Biochemist: The target is the quinol monooxygenase YgiN from Variovorax. Its surface mixes acidic, basic and nonpolar side chains, so how does an antibody Fv complement one charge without crowding another? I number residues sequentially along each chain.

The target sequence is: MKRMIRYRLKADCVAENERLAAAVYEELRRVRPAGLRYATFRLDDGVSFVHLVSYEENTATDTLTSLASFKAFTAGVRDRCEDPPVTTELKEIGSYGFFDR

The starting Fv is: VH: EVQLQESGPSLVKPSQTLSLTCSVTGDSITIDFWSWIRKFPGNKLEYMGYISYSGRTAYHPSLKSRISITRDTSKNQYYLQLNSVTTEDTATYYCASLTSGVWGAGTTVTVSS VL: DIVLTQSPATLSVTPGDSVSLSCRASQSLVWELHWYQQKSHESPRLLIKYIDQLESGIPSRFSGSGSGTDFTLSINSVETEDFGMYFCQQGLTRLPTFGGGTKLEIK

The two are predicted to dock like this:
Amino acid sequence: MKRMIRYRLKADCVAENERLAAAVYEELRRVRPAGLRYATFRLDDGVSFVHLVSYEENTATDTLTSLASFKAFTAGVRDRCEDPPVTTELKEIGSYGFFDR
Amino acid sequence: EVQLQESGPSLVKPSQTLSLTCSVTGDSITIDFWSWIRKFPGNKLEYMGYISYSGRTAYHPSLKSRISITRDTSKNQYYLQLNSVTTEDTATYYCASLTSGVWGAGTTVTVSS
Amino acid sequence: DIVLTQSPATLSVTPGDSVSLSCRASQSLVWELHWYQQKSHESPRLLIKYIDQLESGIPSRFSGSGSGTDFTLSINSVETEDFGMYFCQQGLTRLPTFGGGTKLEIK
Repeated sequence: MKRMIRYRLKADCVAENERLAAAVYEELRRVRPAGLRYATFRLDDGVSFVHLVSYEENTATDTLTSLASFKAFTAGVRDRCEDPPVTTELKEIGSYGFFDR
Repeated sequence: EVQLQESGPSLVKPSQTLSLTCSVTGDSITIDFWSWIRKFPGNKLEYMGYISYSGRTAYHPSLKSRISITRDTSKNQYYLQLNSVTTEDTATYYCASLTSGVWGAGTTVTVSS
Repeated sequence: DIVLTQSPATLSVTPGDSVSLSCRASQSLVWELHWYQQKSHESPRLLIKYIDQLESGIPSRFSGSGSGTDFTLSINSVETEDFGMYFCQQGLTRLPTFGGGTKLEIK
């Protein structure tokens, strides 16, 4: 399963969103869950964000959402947005250096 | 505590425009997304659209040709306008903040001759 | 369009029973699955946000779980005040959509 999530923040919420996202990556580095791949990008407009999420086959799909830091991130995400999150399903056509298949 | 209250006519004739007002108290409408949602007879819910804190709108594709959502920040109100109604538009109409999970009490609108 | 399919359509129980209500999405969801309760003549009440986050003021007998396409609202020891309609809502994948609902009624 591979998804892209894209949203646009209120300009004064960018620093808070990045702080909350950084906490997720701190927890991910400590917990090191198997089968999850996750990346977060800020676009060049300075306010739009893209998350990529991938679960390998037979990976528990609650791996990310069960993290305390991820729950803290999601709790206020809509309040931080000017354009709310949109999730798009991705079909992998190829990967190099990302998904290591 | 945020509260929402719908107001408008309970009866509208076919081909007319349905106009509803949502009055928001407890928070400024400039801090959230404000939605219109309707519940048809038989308990089917349909998301109609929203107006954002900055005034951007998005509408359900099936309604896009006849729906308009607007606001008046000085009155802390936002509005639904649905043109060219038919009997199929008979429903209970709610204003809501889906971000906070707070809905108005709903207003039932019957479209009938 | 994400279709949410709730089952069963009606669930008849005795107060004190524990129950599970199902919501299945036509596409995998990441985090934006929410649960509402609506009693007769009342507005919908948010119970659970983001799959399993209990809304403030909601009794702890309510819980949410699930991932991917399969989500569950659980009620541990149903009370008489819990009878009514329950529906799930997916977030803003394009626009929000709602499930058809499950009616929880006394047996």

Structural biologist: It needs the right chemistry at the right reach, and the starting Fv has no reliable docked position. Every structure and every effect on binding here is computed, not measured.

Biochemist: In the first round, do light-chain E32→F, I51→L and L92→H strengthen the predicted hold?

Structural biologist: No, predicted binding gets weaker. Neither version docks convincingly, so no contact explains the loss, and we keep the start.

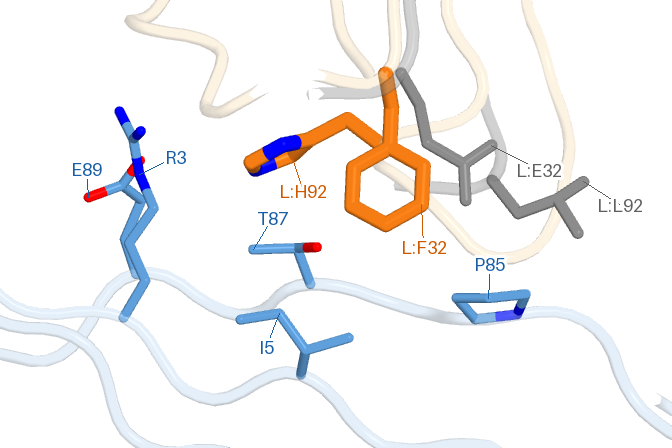
Light-chain L92→H and E32→F near target R3, P85 and T87, with the old binder overlaid on the new pose, old side chains gray, new ones orange and target residues blue. Only one of the repeated predictions is pictured each time, with dashes for its possible hydrogen bonds; the text goes by what most predictions agree on, which may be fewer bonds.

Biochemist: Would you expect heavy-chain Y53→R, R56→K and T99→N, with light-chain W31→K, to loosen the hold?

Structural biologist: Yes, it loosens in the model. Placement remains uncertain, and none of the four can be singled out.

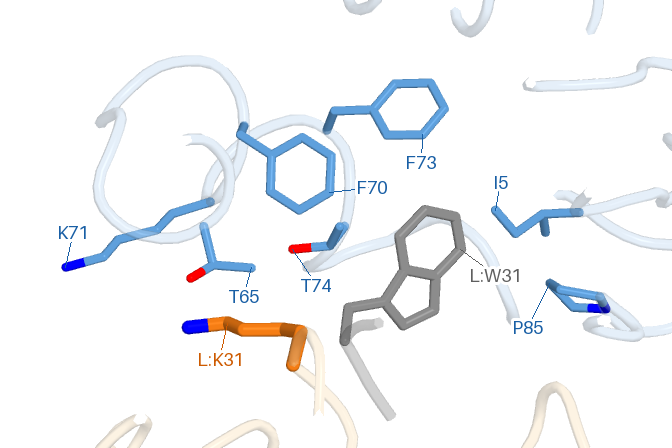
Light-chain W31→K with target T65, F70, K71 and T74.

Biochemist: Is heavy-chain F33→Y a downgrade from the best design so far?

Structural biologist: Yes, a predicted downgrade. It adds just a hydroxyl in CDR-H1, but without a trustworthy pose I cannot say why that hurts.

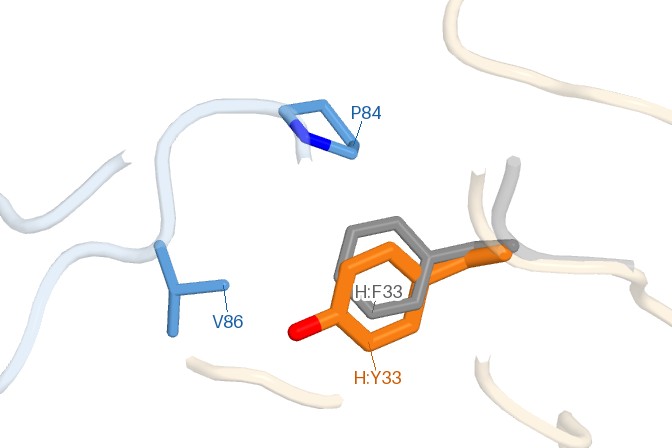
Heavy-chain F33→Y near target P84 and V86, with the old binder overlaid on the new pose.

Biochemist: Is light-chain W31→F predicted to be the better binder?

Structural biologist: No, predicted worse. A smaller aromatic ring in CDR-L1 leaves the docking unresolved.

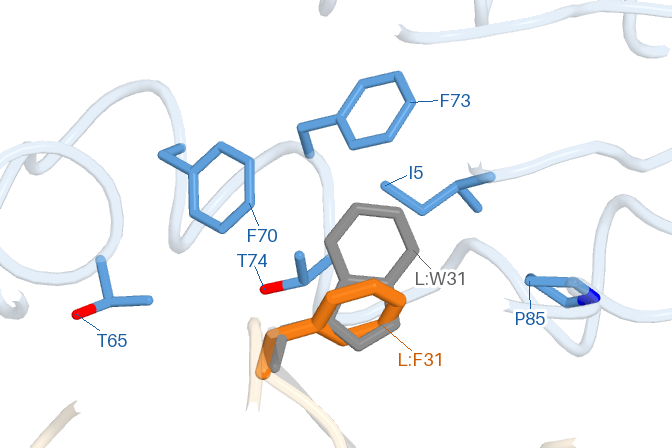
Light-chain W31→F with target T65, F70, F73 and T74.

Biochemist: Better, worse or a tie for heavy-chain R56→S with light-chain H34→I and G91→P?

Structural biologist: Worse, by prediction. Again there is no dependable interface to interpret, so the starting design stands.

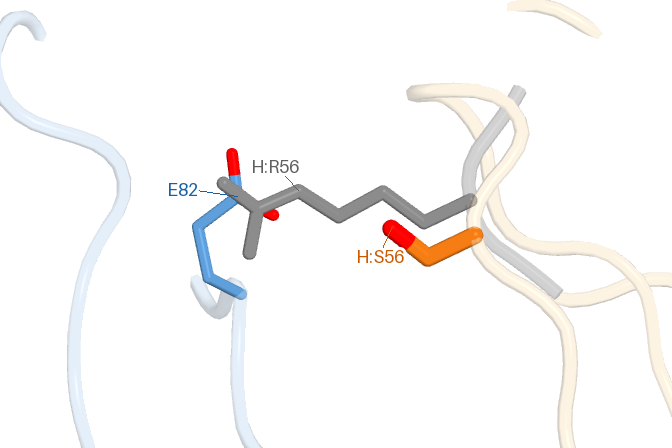
Heavy-chain R56→S near target E82, with the old binder overlaid on the new pose.

Biochemist: Are heavy-chain Y53→R and light-chain W31→N and G91→D likely to reinforce the interaction?

Structural biologist: Yes, likely reinforced, and a credible pose emerges. Heavy-chain R53 in CDR-H2 lies against target K10, C81 and E82 and hydrogen-bonds to the C81 backbone, although K10 shares its charge. Light-chain N31 rests on target T65, and light-chain D91 in CDR-L3 forms a salt bridge with target R78.

That charge pair is a plausible anchor, but the substitutions arrive together, and Y53→R also appeared in a losing combination. All three carry forward.

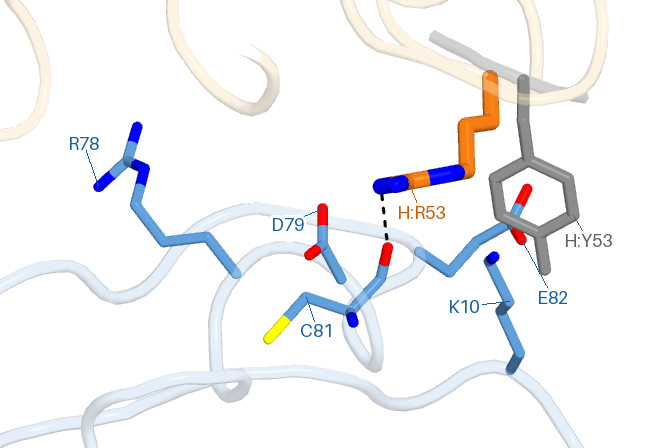
Heavy-chain Y53→R with target K10, D79, C81 and E82.

Biochemist: Does light-chain L29→Q strengthen binding?

Structural biologist: No, predicted binding stays roughly where it was. Leucine only grazes target R3 and T61. Glutamine contacts both, along with M1 and Y55, and its backbone hydrogen-bonds to R3. The extra contact brings no clear benefit, so leucine stays.

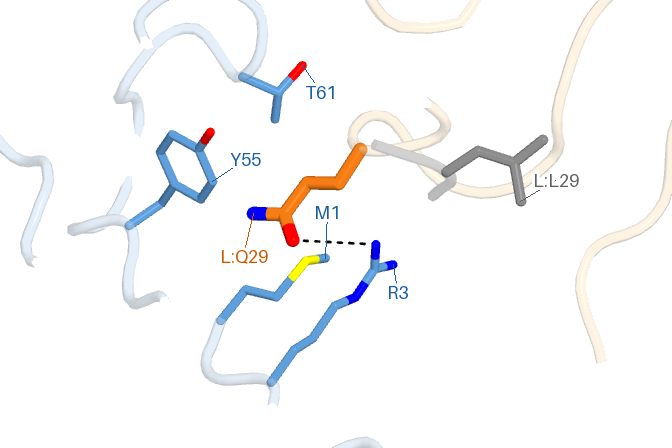
Light-chain L29→Q with target M1, R3, Y55 and T61.

Biochemist: Would you expect light-chain Y50→H to loosen the hold?

Structural biologist: No, the modelled hold is about unchanged. This CDR-L2 tyrosine leans on target T74 and hydrogen-bonds to its backbone, whereas histidine settles against A75. The exchange seems about even, and we keep tyrosine.

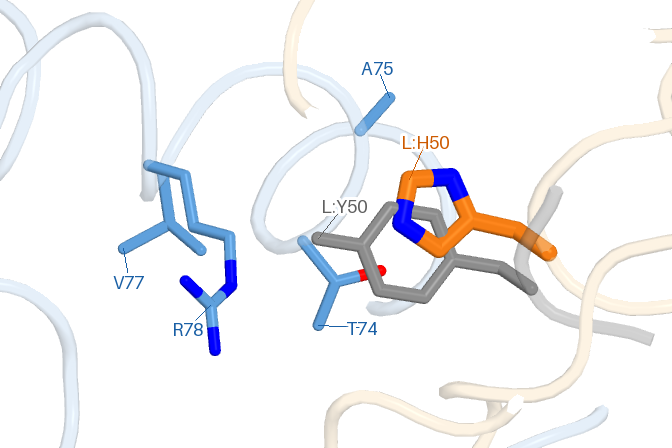
Light-chain Y50→H with target T74, A75 and R78.

Biochemist: Should light-chain V30→E count as a downgrade?

Structural biologist: No, it is a large predicted upgrade. Valine in CDR-L1 merely brushes target R3, Y55, T61 and T65. Glutamate fits against the first three, making a salt bridge with R3 and a hydrogen bond to Y55. Its length and carboxylate probably satisfy polar partners that valine cannot. Light-chain S67, in the framework, also meets target D62. We keep E30.

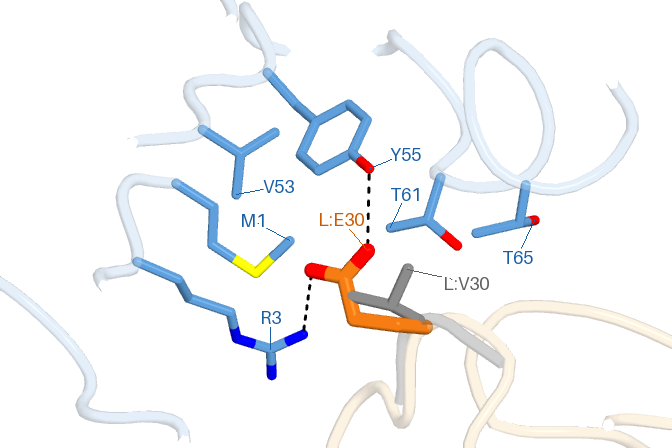
Light-chain V30→E with target R3, Y55, T61 and T65.

Biochemist: Is light-chain P96→Y predicted to bind better?

Structural biologist: Yes, predicted far better. Proline in CDR-L3 makes no lasting contact, while tyrosine hydrogen-bonds to target R78. The ring probably holds its hydroxyl out far enough to give that arginine another partner alongside light-chain D91. Heavy-chain R53 also gains contact with target D79. Y96 joins the best design so far.

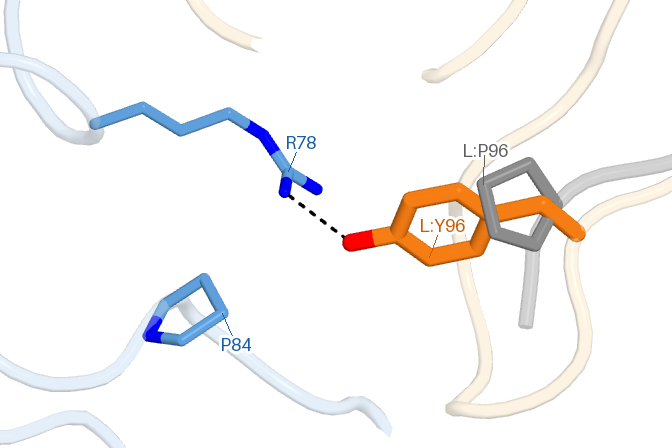
Light-chain P96→Y with target R78 and P84.

Biochemist: How would you call light-chain Y96→D: better, worse or a tie?

Structural biologist: Worse in the prediction. An acid might seem ideal for target R78, but aspartate loses the hydrogen bond and finds no stable contact, presumably because it is too short. A new backbone hydrogen bond from light-chain L92 to target T87 does not compensate, so tyrosine stays.

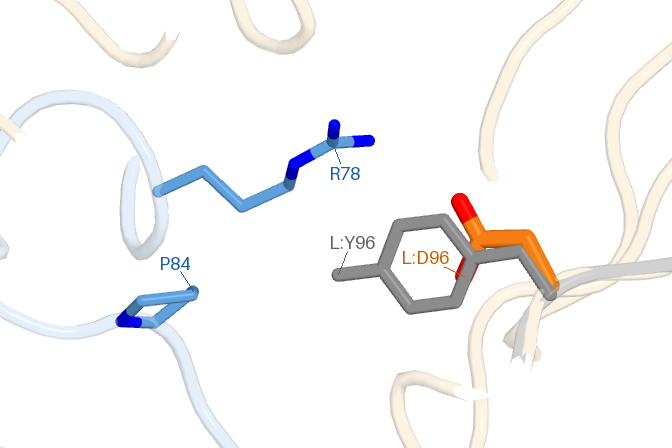
Light-chain Y96→D with target R78 and P84.

Biochemist: Is light-chain R94→D likely to reinforce the interaction?

Structural biologist: Yes, likely reinforced. Arginine in CDR-L3 only skims target V86, while aspartate sits against it, and light-chain L92 gains that backbone hydrogen bond to target T87. The shorter side chain may let the loop settle closer, though these contacts do not explain any preference for negative charge. D94 is kept.

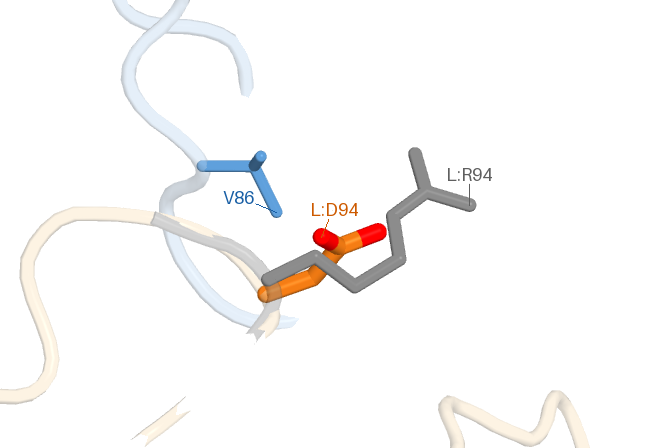
Light-chain R94→D with target V86.

Biochemist: Do heavy-chain R56→T and T99→N, with light-chain Q27→I and Y50→R, strengthen the hold?

Structural biologist: Yes, they strengthen predicted binding. Heavy-chain R56 has a salt bridge to target D83 but sits near the positive R8. Threonine hydrogen-bonds to D83 without that likely repulsion. In CDR-H3, heavy-chain N99 trades threonine's contact with target R78 for a hydrogen bond to D79.

Light-chain I27, like the glutamine, hardly reaches target R3 and E89. Light-chain R50 preserves the packing and backbone hydrogen bond at target T74, but brings positive charge near R78. Elsewhere, light-chain S67 gains a hydrogen bond to target T61, and heavy-chain S54 loses one to the E82 backbone. All four carry forward, with no way to divide the credit.

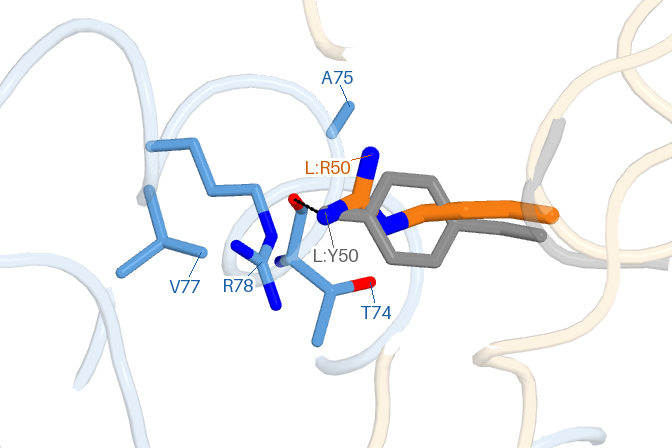
Light-chain Y50→R with target T74, A75 and R78.

Biochemist: Would you expect light-chain L92→I to loosen the hold?

Structural biologist: No, the computed hold is essentially unchanged. Both residues nestle against target T87 and make the same backbone hydrogen bonds, which suggests that the branching of the side chain matters little. Leucine remains.

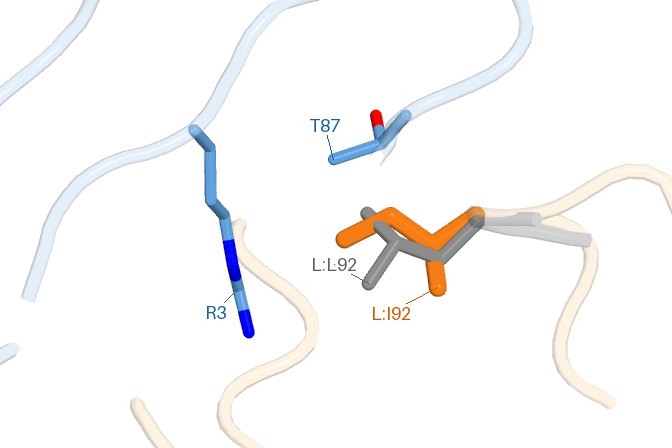
Light-chain L92→I with target R3 and T87.

Biochemist: Is light-chain N31→F a step down from the best design so far?

Structural biologist: No, the model sees a lateral move. Asparagine touches target T65 and hydrogen-bonds to T74. Phenylalanine gives up that bond but spreads across T65, F70 and K71, while light-chain E30 loses its packing on target Y55. Added nonpolar contact may roughly offset the losses. We keep asparagine.

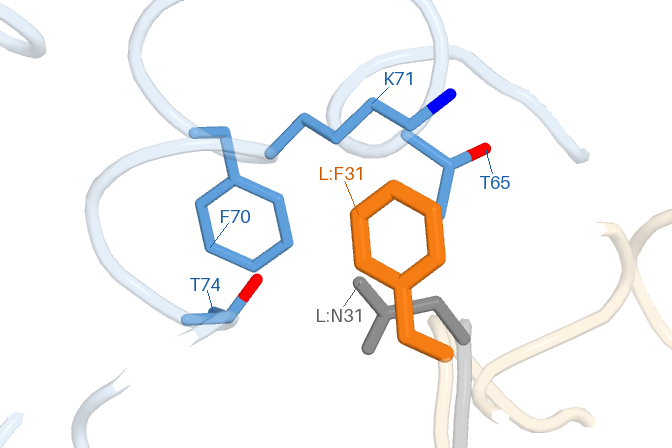
Light-chain N31→F with target T65, F70, K71 and T74.

Biochemist: Do heavy-chain T56→R and N99→W, with light-chain D94→W, make the better predicted binder?

Structural biologist: No, predicted far worse. Heavy-chain R56 recovers its salt bridge to target D83, along with its closeness to R8. Heavy-chain W99 lies against target R78, giving up the hydrogen bond to D79, and light-chain W94 contacts V86 as aspartate does. Heavy-chain R53 also loses a backbone hydrogen bond with target E82. Bulk, repulsion and lost bonds could all contribute, and none of the three is kept.

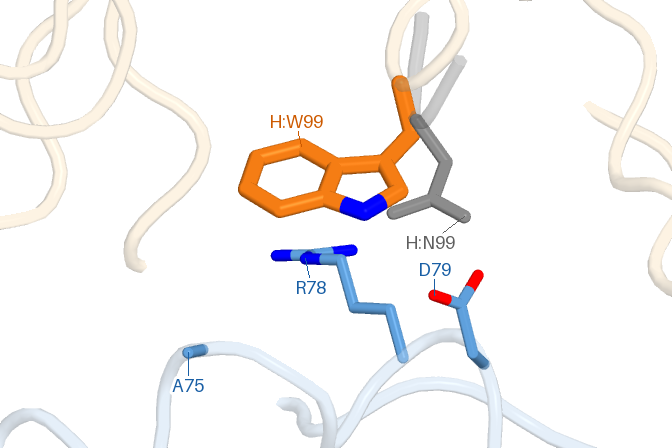
Heavy-chain N99→W with target A75, R78 and D79.

Biochemist: Better, worse or a tie for heavy-chain Y50→V with light-chain S28→P, E30→D and Y96→W?

Structural biologist: Far worse, as modelled. Heavy-chain V50 loses tyrosine's contact with target P84. Light-chain P28 retains the backbone hydrogen bond to target R3 and adds contact with M1 and T61. Light-chain D30 forms a salt bridge with R3 but lets go of Y55, and light-chain W96 scarcely reaches R78.

Hydrogen bonds from light-chain N31 to target T74 and light-chain S67 to T61 disappear too. The loss of several polar contacts may explain the drop, but no single substitution can be blamed, and we discard the set.

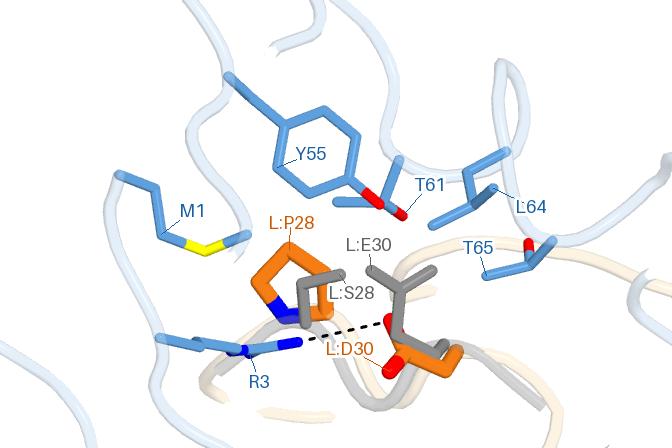
Light-chain E30→D and S28→P with target R3, Y55, T61 and T65.

Biochemist: Which design comes out best overall?

Structural biologist: The one from round thirteen, predicted to bind far better than the start, with a confidently modelled interface. It carries heavy-chain Y53→R, R56→T and T99→N, and light-chain Q27→I, V30→E, W31→N, Y50→R, G91→D, R94→D and P96→Y.

Its sequence is: VH: EVQLQESGPSLVKPSQTLSLTCSVTGDSITIDFWSWIRKFPGNKLEYMGYISRSGTTAYHPSLKSRISITRDTSKNQYYLQLNSVTTEDTATYYCASLNSGVWGAGTTVTVSS VL: DIVLTQSPATLSVTPGDSVSLSCRASISLENELHWYQQKSHESPRLLIKRIDQLESGIPSRFSGSGSGTDFTLSINSVETEDFGMYFCQQDLTDLYTFGGGTKLEIK

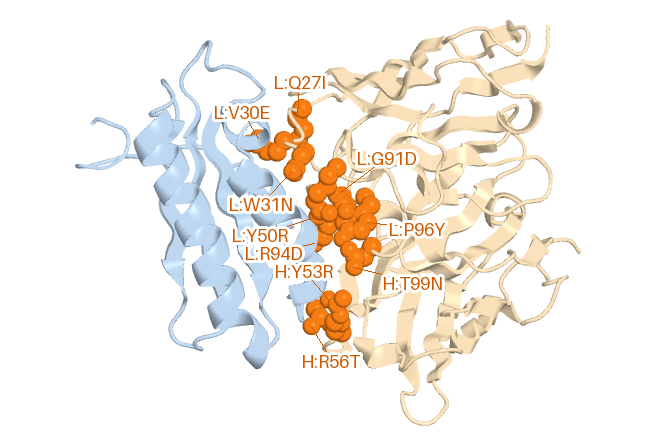
The whole final complex, with the target pale blue, the binder pale orange and side chains that differ from the start as orange spheres.

Biochemist: So what does this target want from a binder?

Structural biologist: The predictions favor polar side chains with the reach to meet their partners. The clearest single gains are light-chain E30, which bonds to target Y55 though its R3 salt bridge does not persist, and light-chain Y96, which joins light-chain D91 around target R78. Light-chain 94 does better with aspartate than arginine beside target V86.

The target's acidic loop region takes hydrogen-bond donors: heavy-chain R53 and N99 at D79, and heavy-chain S52, S54 and T56 at D83, although the substitutions there are only tested in groups. Heavy-chain F33 and Y50 cover target P84 with aromatic rings. Light-chain 29, 31, 50 and 92 show some tolerance, with 92 holding target T87 largely through its backbone.

The models argue against a short acid at light-chain 96 and, less certainly, against tryptophans at heavy-chain 99 and light-chain 94 or 96, arginine near target R8, and shortening light-chain E30 or heavy-chain Y50. Extra packing alone does not reliably improve predicted binding, especially when it costs a hydrogen bond.